# Side-chain swaps in a minibinder against a DinB family protein

The target was a DinB family protein from Actinomycetes. Its site combined helices bearing histidines, methionines and charged residues with loops bearing aromatic side chains. The binder was a helical miniprotein of 74 residues.

Target sequence: MSGIDSGRADILALLDDQRHNFLITVRGIEDEQARTRSTVSDLTLGGLVKHVTHTERDWVRKIVERDETAEFDMETAMATYTMTEDETLAGLLDDYRATAQETARVVASLDDLDLLVPLPTAPWAPERQWWTARRVLLHVLRETSHHSGHADIIRESLDGANTTMQMGADAGMEF

Starting binder: SLIRALKGFKNEEELEKFLREQLPDSPTGDAAIAYFLERLRKAREEDGEALDKEEGERILRIMIRFIRENFLGF

A model of the two together, with the target as the first chain:
Amino acid sequence: MSGIDSGRADILALLDDQRHNFLITVRGIEDEQARTRSTVSDLTLGGLVKHVTHTERDWVRKIVERDETAEFDMETAMATYTMTEDETLAGLLDDYRATAQETARVVASLDDLDLLVPLPTAPWAPERQWWTARRVLLHVLRETSHHSGHADIIRESLDGANTTMQMGADAGMEF
Amino acid sequence: SLIRALKGFKNEEELEKFLREQLPDSPTGDAAIAYFLERLRKAREEDGEALDKEEGERILRIMIRFIRENFLGF
Repeated sequence: MSGIDSGRADILALLDDQRHNFLITVRGIEDEQARTRSTVSDLTLGGLVKHVTHTERDWVRKIVERDETAEFDMETAMATYTMTEDETLAGLLDDYRATAQETARVVASLDDLDLLVPLPTAPWAPERQWWTARRVLLHVLRETSHHSGHADIIRESLDGANTTMQMGADAGMEF
Repeated sequence: SLIRALKGFKNEEELEKFLREQLPDSPTGDAAIAYFLERLRKAREEDGEALDKEEGERILRIMIRFIRENFLGF
């Protein structure tokens, strides 16, 4: 098995596992619950679904487009953390799942995980950085995992639902 | 918006103190602080509503979290 086949398989497997756990955190809640701030943080479950989706899509798009002129846009980035009253959790989850399918397609199409991908510049990072596609995909995994942890606590604070117990039920454990 | 959030701070000293608590003590952190301070200077030259300070701080924490997620050194 070539190194790129193994590396790609590991990333996709971990990302799929993490997607499952992340989706557990929003299982069975209503739109208004998804907009609720249940902790001291401003983060909400709906906002996290939206943010994780946009993060994954935008980073994967960097691999595809490789735009050497891109600049970071703070105002656009801010909009991704808030589930608006016009959005539904079902709609955000559809977008998340479509984004996951596109990621899988892009990863399957890569010849080389060492492909260099240009990052947008910003006033605090005026020299364009270049990451490998591998680093970009690991970053997506990191962001999904990081926010899954936030979502676990937000969900438990909201209604007591516990991701670990729901994972056990999905695995066929009798409760 | 960023402009409305920044205008919730009384002056550059108050904003810088808040930013120093949120951003790393490093060249990249300093550059981000400089960015926000310059945006405040420009915002004060414009008419417009200010958020109260608590809401301005909330918005800035979100922006800083996003910076941490997208750039090395934060």

All structures and effects on binding were computed, not measured. Each candidate was compared with its parent, the best design up to that point.

## Helices 3 and 4 and the C-terminal loop

Relative to the parent, A32F with R65D made the predicted interaction neither stronger nor weaker. Binder Phe32 lay against target Trp124, as alanine had, while Asp65 gave up arginine's contact with target Leu43 and only grazed target Tyr81. Both swaps may have been tolerated, or their effects may have cancelled. Neither was kept.

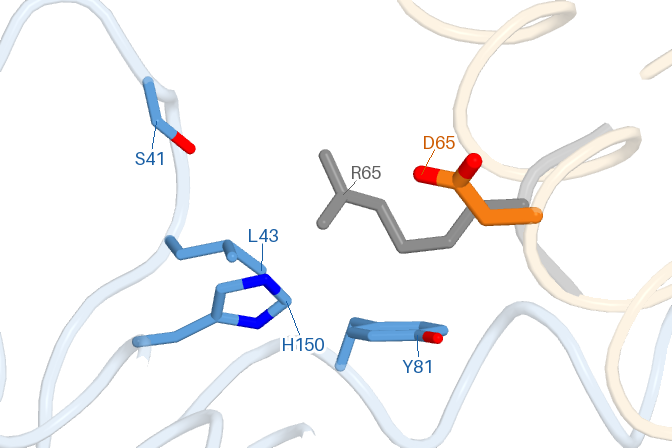
R65D near target Leu43 and Tyr81, with the old side chain gray, the new one orange and target residues blue. These views use one predicted model apiece and draw its polar contacts as dashes; the text counts only contacts that most of the models share.

For the E69F and F71Y candidate, predicted affinity fell. Binder Glu69 had hydrogen-bonded to target His51, Tyr81 and His147, and binder Phe71 had rested against target Phe72, Ala122, Trp124 and Ala125. The candidate could not be placed reliably, but phenylalanine cannot reproduce glutamate's side-chain hydrogen bonds, a plausible cost.

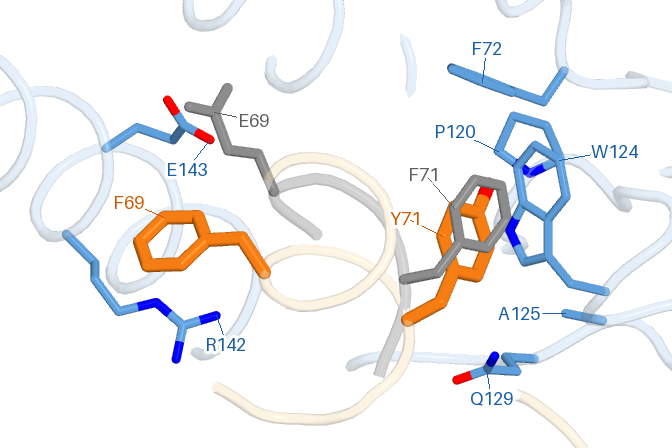
E69F and F71Y with target Phe72, Trp124, Arg142 and Glu143.

With M63L and F71D, the modelled interaction was reinforced. Binder Leu63 kept methionine's contacts with target Met74 and Met78 and added target Phe72. Binder Asp71 left the phenylalanine's nonpolar neighbours for target Trp131. Branched leucine may have fitted the hydrophobic patch better, although neither swap was tested alone. This candidate became the parent.

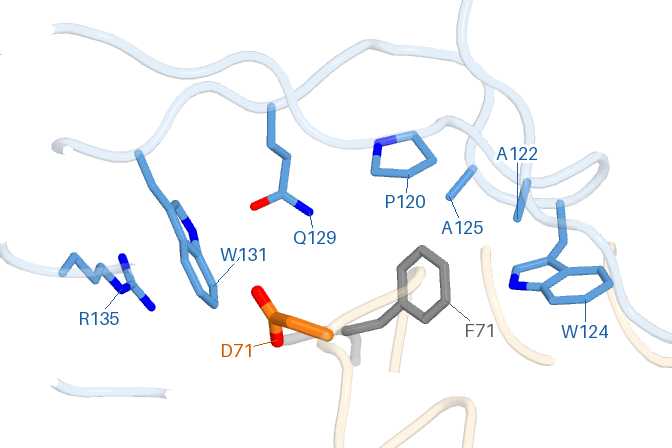
F71D among target Ala122, Trp124, Gln129 and Trp131.

Predicted binding with A32N and F66Y worsened sharply, and no dependable pose emerged. In the parent, binder Ala32 had touched target Trp124, and binder Phe66 had sat among target His51, Phe72, Ala77 and Tyr81. Both swaps put polar groups at nonpolar contacts, leaving either one suspect.

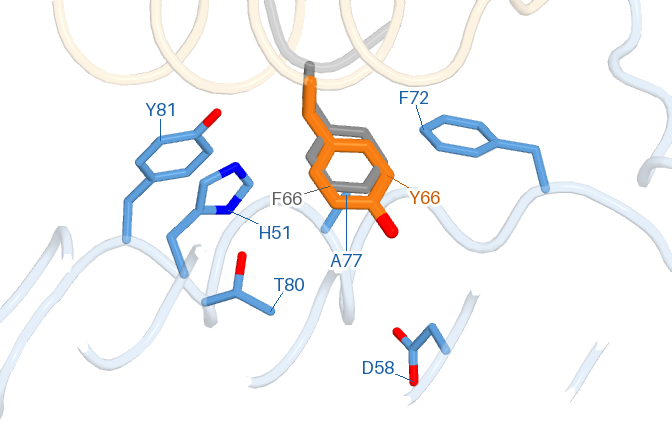
F66Y among target His51, Phe72, Ala77 and Tyr81.

## The methionine patch and the tryptophan loop

L2K with T28M probably impaired binding severely. Binder Leu2, in helix 1, had only brushed target Met74, Glu75 and Met78, and binder Thr28, in helix 3, had skimmed target Trp124. The candidate's placement was uncertain, and such light contacts did not explain so large a loss.

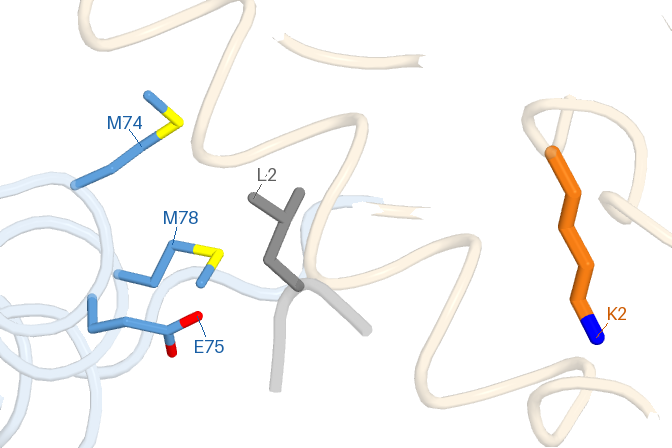
L2K, laid onto the parent's pose, beside target Met74, Glu75 and Met78.

The candidate carrying L2Q and Y35G was predicted to associate far less readily than the parent, and its position on the target was unresolved. Binder Leu2 had made little contact, but the Tyr35 ring had covered target Met74, Pro123 and Trp124. Glycine removed that surface and may also have loosened helix 3, though a contribution from Gln2 could not be excluded.

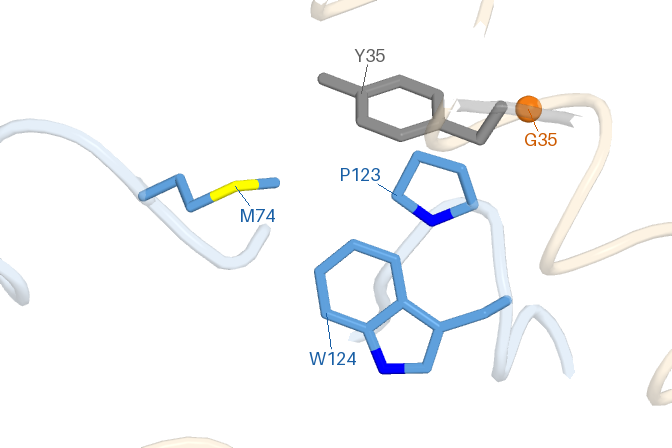
Y35G beside target Met74, Pro123 and Trp124.

F66Y alone made the predicted interaction stronger. Binder Tyr66 retained the same target neighbours, His51, Phe72, Ala77 and Tyr81, while binder Arg58 lost its salt bridge to target Asp42. The contacts did not account for the gain, although a hydroxyl could suit this partly polar pocket. The result suggested that the earlier loss with A32N and F66Y came from Asn32 or from the pairing. F66Y was carried forward.

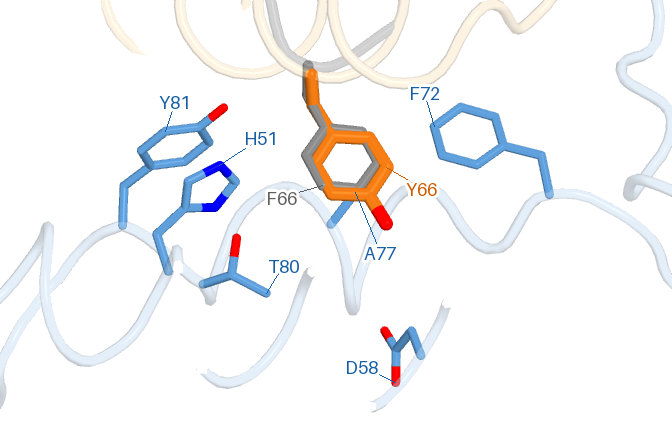
F66Y with target His51, Asp58, Phe72 and Tyr81.

For L2M with R58K, computed affinity dropped. Binder Met2 kept the backbone hydrogen bond to target Glu75 and added contacts with target Met74 and Met78. Binder Lys58, in helix 4, formed a salt bridge with target Asp42, which arginine had merely touched. Against these gains, binder Phe36 lost contact with target Trp124, but the cause of the decline remained unclear.

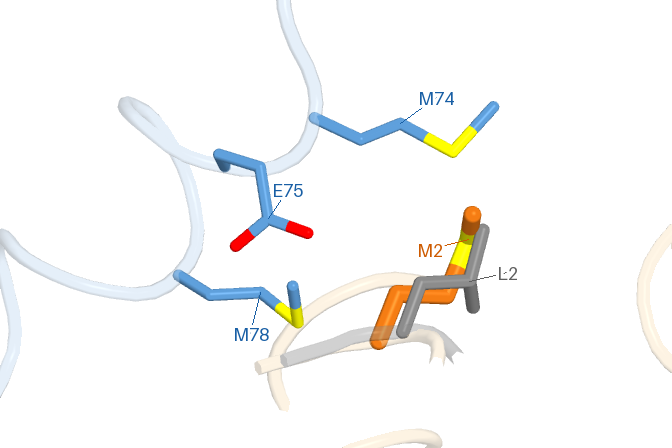
L2M beside target Met74, Glu75 and Met78.

## Helix 4 and its flanks

S1D with R65E undermined the modelled interaction. Binder Arg65 had lain along target Leu43 and Tyr81, whereas Glu65 held no lasting contact. At the N-terminus, Asp1 grazed target Glu75 much as serine had, now with a like charge, and binder Leu2 lost its backbone hydrogen bond to that residue. Either end could have been responsible.

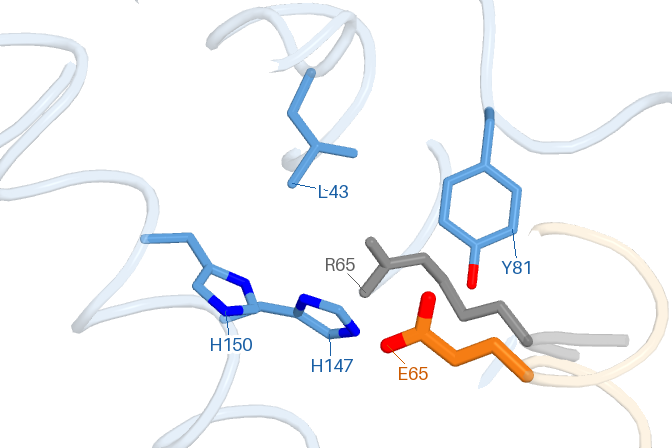
R65E near target Leu43, Tyr81, His147 and His150.

Binding with R39Q and L63F was predicted to worsen. Binder position 39 stayed clear of the target with either side chain. Binder Phe63 still met target Met74 and Met78 but exchanged target Phe72 for Ala77. Methionine had also missed Phe72, so leucine's shape may suit this patch best, although R39Q could have acted through the binder's fold.

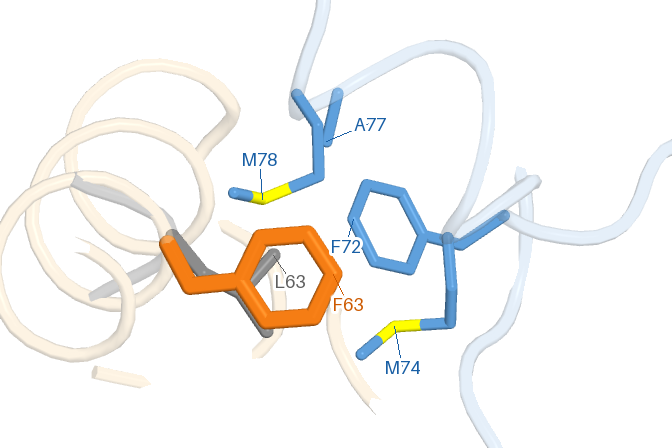
L63F among target Phe72, Met74, Ala77 and Met78.

E69K with G73A probably impaired binding to a large degree. Binder Lys69 replaced an apparent repulsion from target Glu143 with a salt bridge and still hydrogen-bonded to target His147, but the bonds to target His51 and Tyr81 disappeared. Binder Ala73 settled against target Ala125, which glycine had only skimmed. Glutamate's hydrogen bonds seemed to matter more than charge pairing, though alanine may also have restricted the loop.

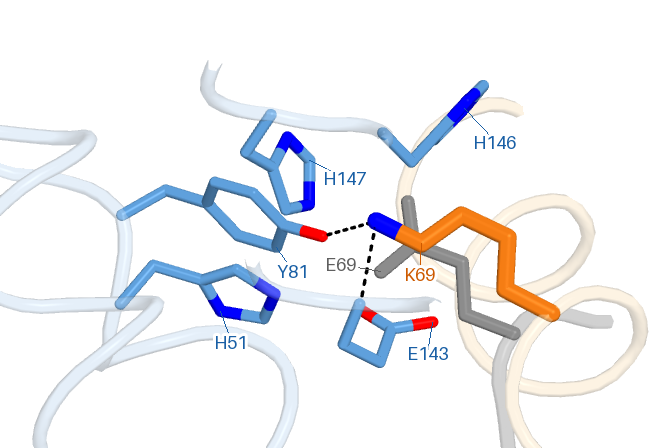
E69K among target His51, Tyr81, Glu143 and His147.

## Target Trp124 and the histidine cluster

The A31G candidate was expected to associate less readily than the parent. The methyl group of binder Ala31 had rested on target Trp124, which glycine hardly reached. This lone swap suggested that even a small nonpolar contact, or alanine's support for the helix, was valuable. Binder Phe36 also left Trp124, but it did so in many unrelated candidates.

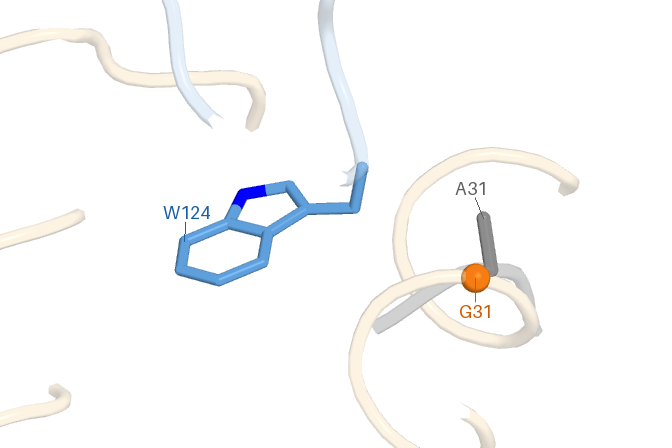
A31G beside target Trp124.

E69G with L72K made the predicted interaction much weaker, and the pose shifted. Binder Gly69 lost glutamate's side-chain hydrogen bonds and made only a backbone bond to target Arg142. Binder Leu72 had touched target Phe72 and bonded through the backbone to target Trp124, whereas Lys72 reached target Trp59, Leu119 and Gln129. Losing both anchors plausibly let the binder slide.

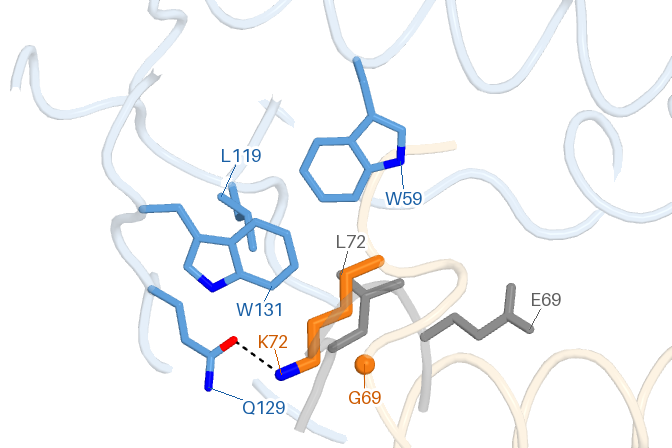
E69G and L72K, with the parent laid onto the new pose, near target Trp59, Leu119, Gln129 and Trp131.

## The surface around target Tyr81

For R65A with F74L, predicted affinity fell. Binder Ala65 no longer reached target Leu43 or Tyr81, while binder Leu74 stayed against target Trp124 with a smaller, nonaromatic side chain. Because R65D had been tolerated alongside A32F, the loss could not be assigned to position 65 alone.

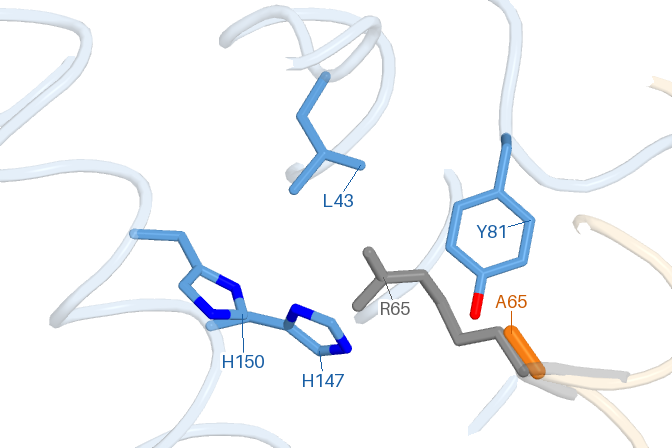
R65A near target Leu43, Tyr81, His147 and His150.

I59A with I62F reinforced the modelled interaction. Binder Ala59 kept isoleucine's contact with target Met78, and binder Phe62 extended from target Tyr81 to Asp42. Further along helix 4, Tyr66 gained a backbone hydrogen bond with target Tyr81, and Asn70 a hydrogen bond with target His139. Pairing a smaller side chain with a broad ring may have seated the helix better. Both swaps were kept.

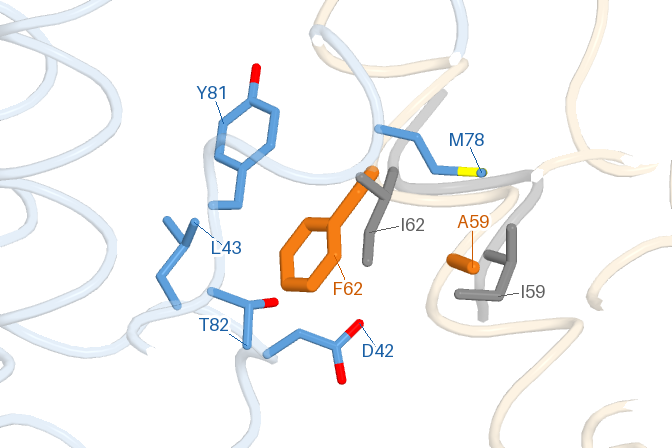
I62F and I59A with target Asp42, Leu43, Met78 and Tyr81.

## What the target favored

The best design combined I59A, I62F, L63M's reverse (M63L), F66Y and F71D. It was predicted to bind far better than the starting binder, with a confidently modelled interface.

Final binder: SLIRALKGFKNEEELEKFLREQLPDSPTGDAAIAYFLERLRKAREEDGEALDKEEGERALRFLIRYIRENDLGF

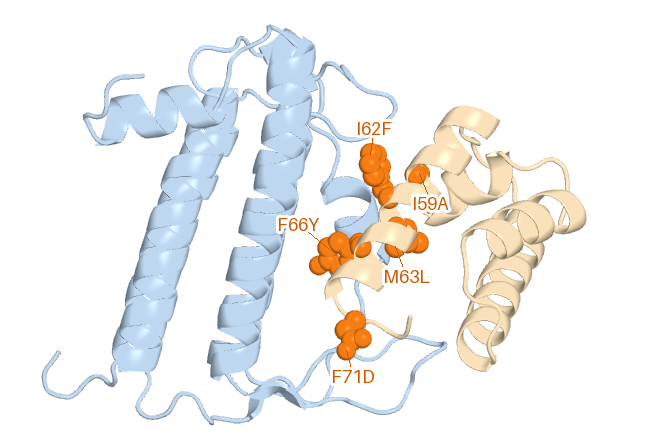
The final complex, with the target pale blue, the binder pale orange and side chains that differ from the start as orange spheres.

The predictions favored a largely nonpolar face on helix 4: leucine at binder position 63 against target Phe72, Met74 and Met78, and small Ala59 together with aromatic Phe62 over target Met78 and Tyr81. Tyrosine was preferred at binder position 66, where it hydrogen-bonded to target His54 in the final model. Binder Glu69 supplied hydrogen bonds to target His51, Tyr81 and His147. Around target Trp124, the predictions favored keeping binder Ala31, a nonpolar residue at 32, and the rings of Tyr35 and Phe74, while nearby position 71 accepted aspartate.

They argued against glycine at binder positions 31 and 35, asparagine at 32, phenylalanine at 63, and replacing Leu2, Glu69 or Leu72. Most of these preferences came from paired swaps, and only F66Y and A31G were tested alone.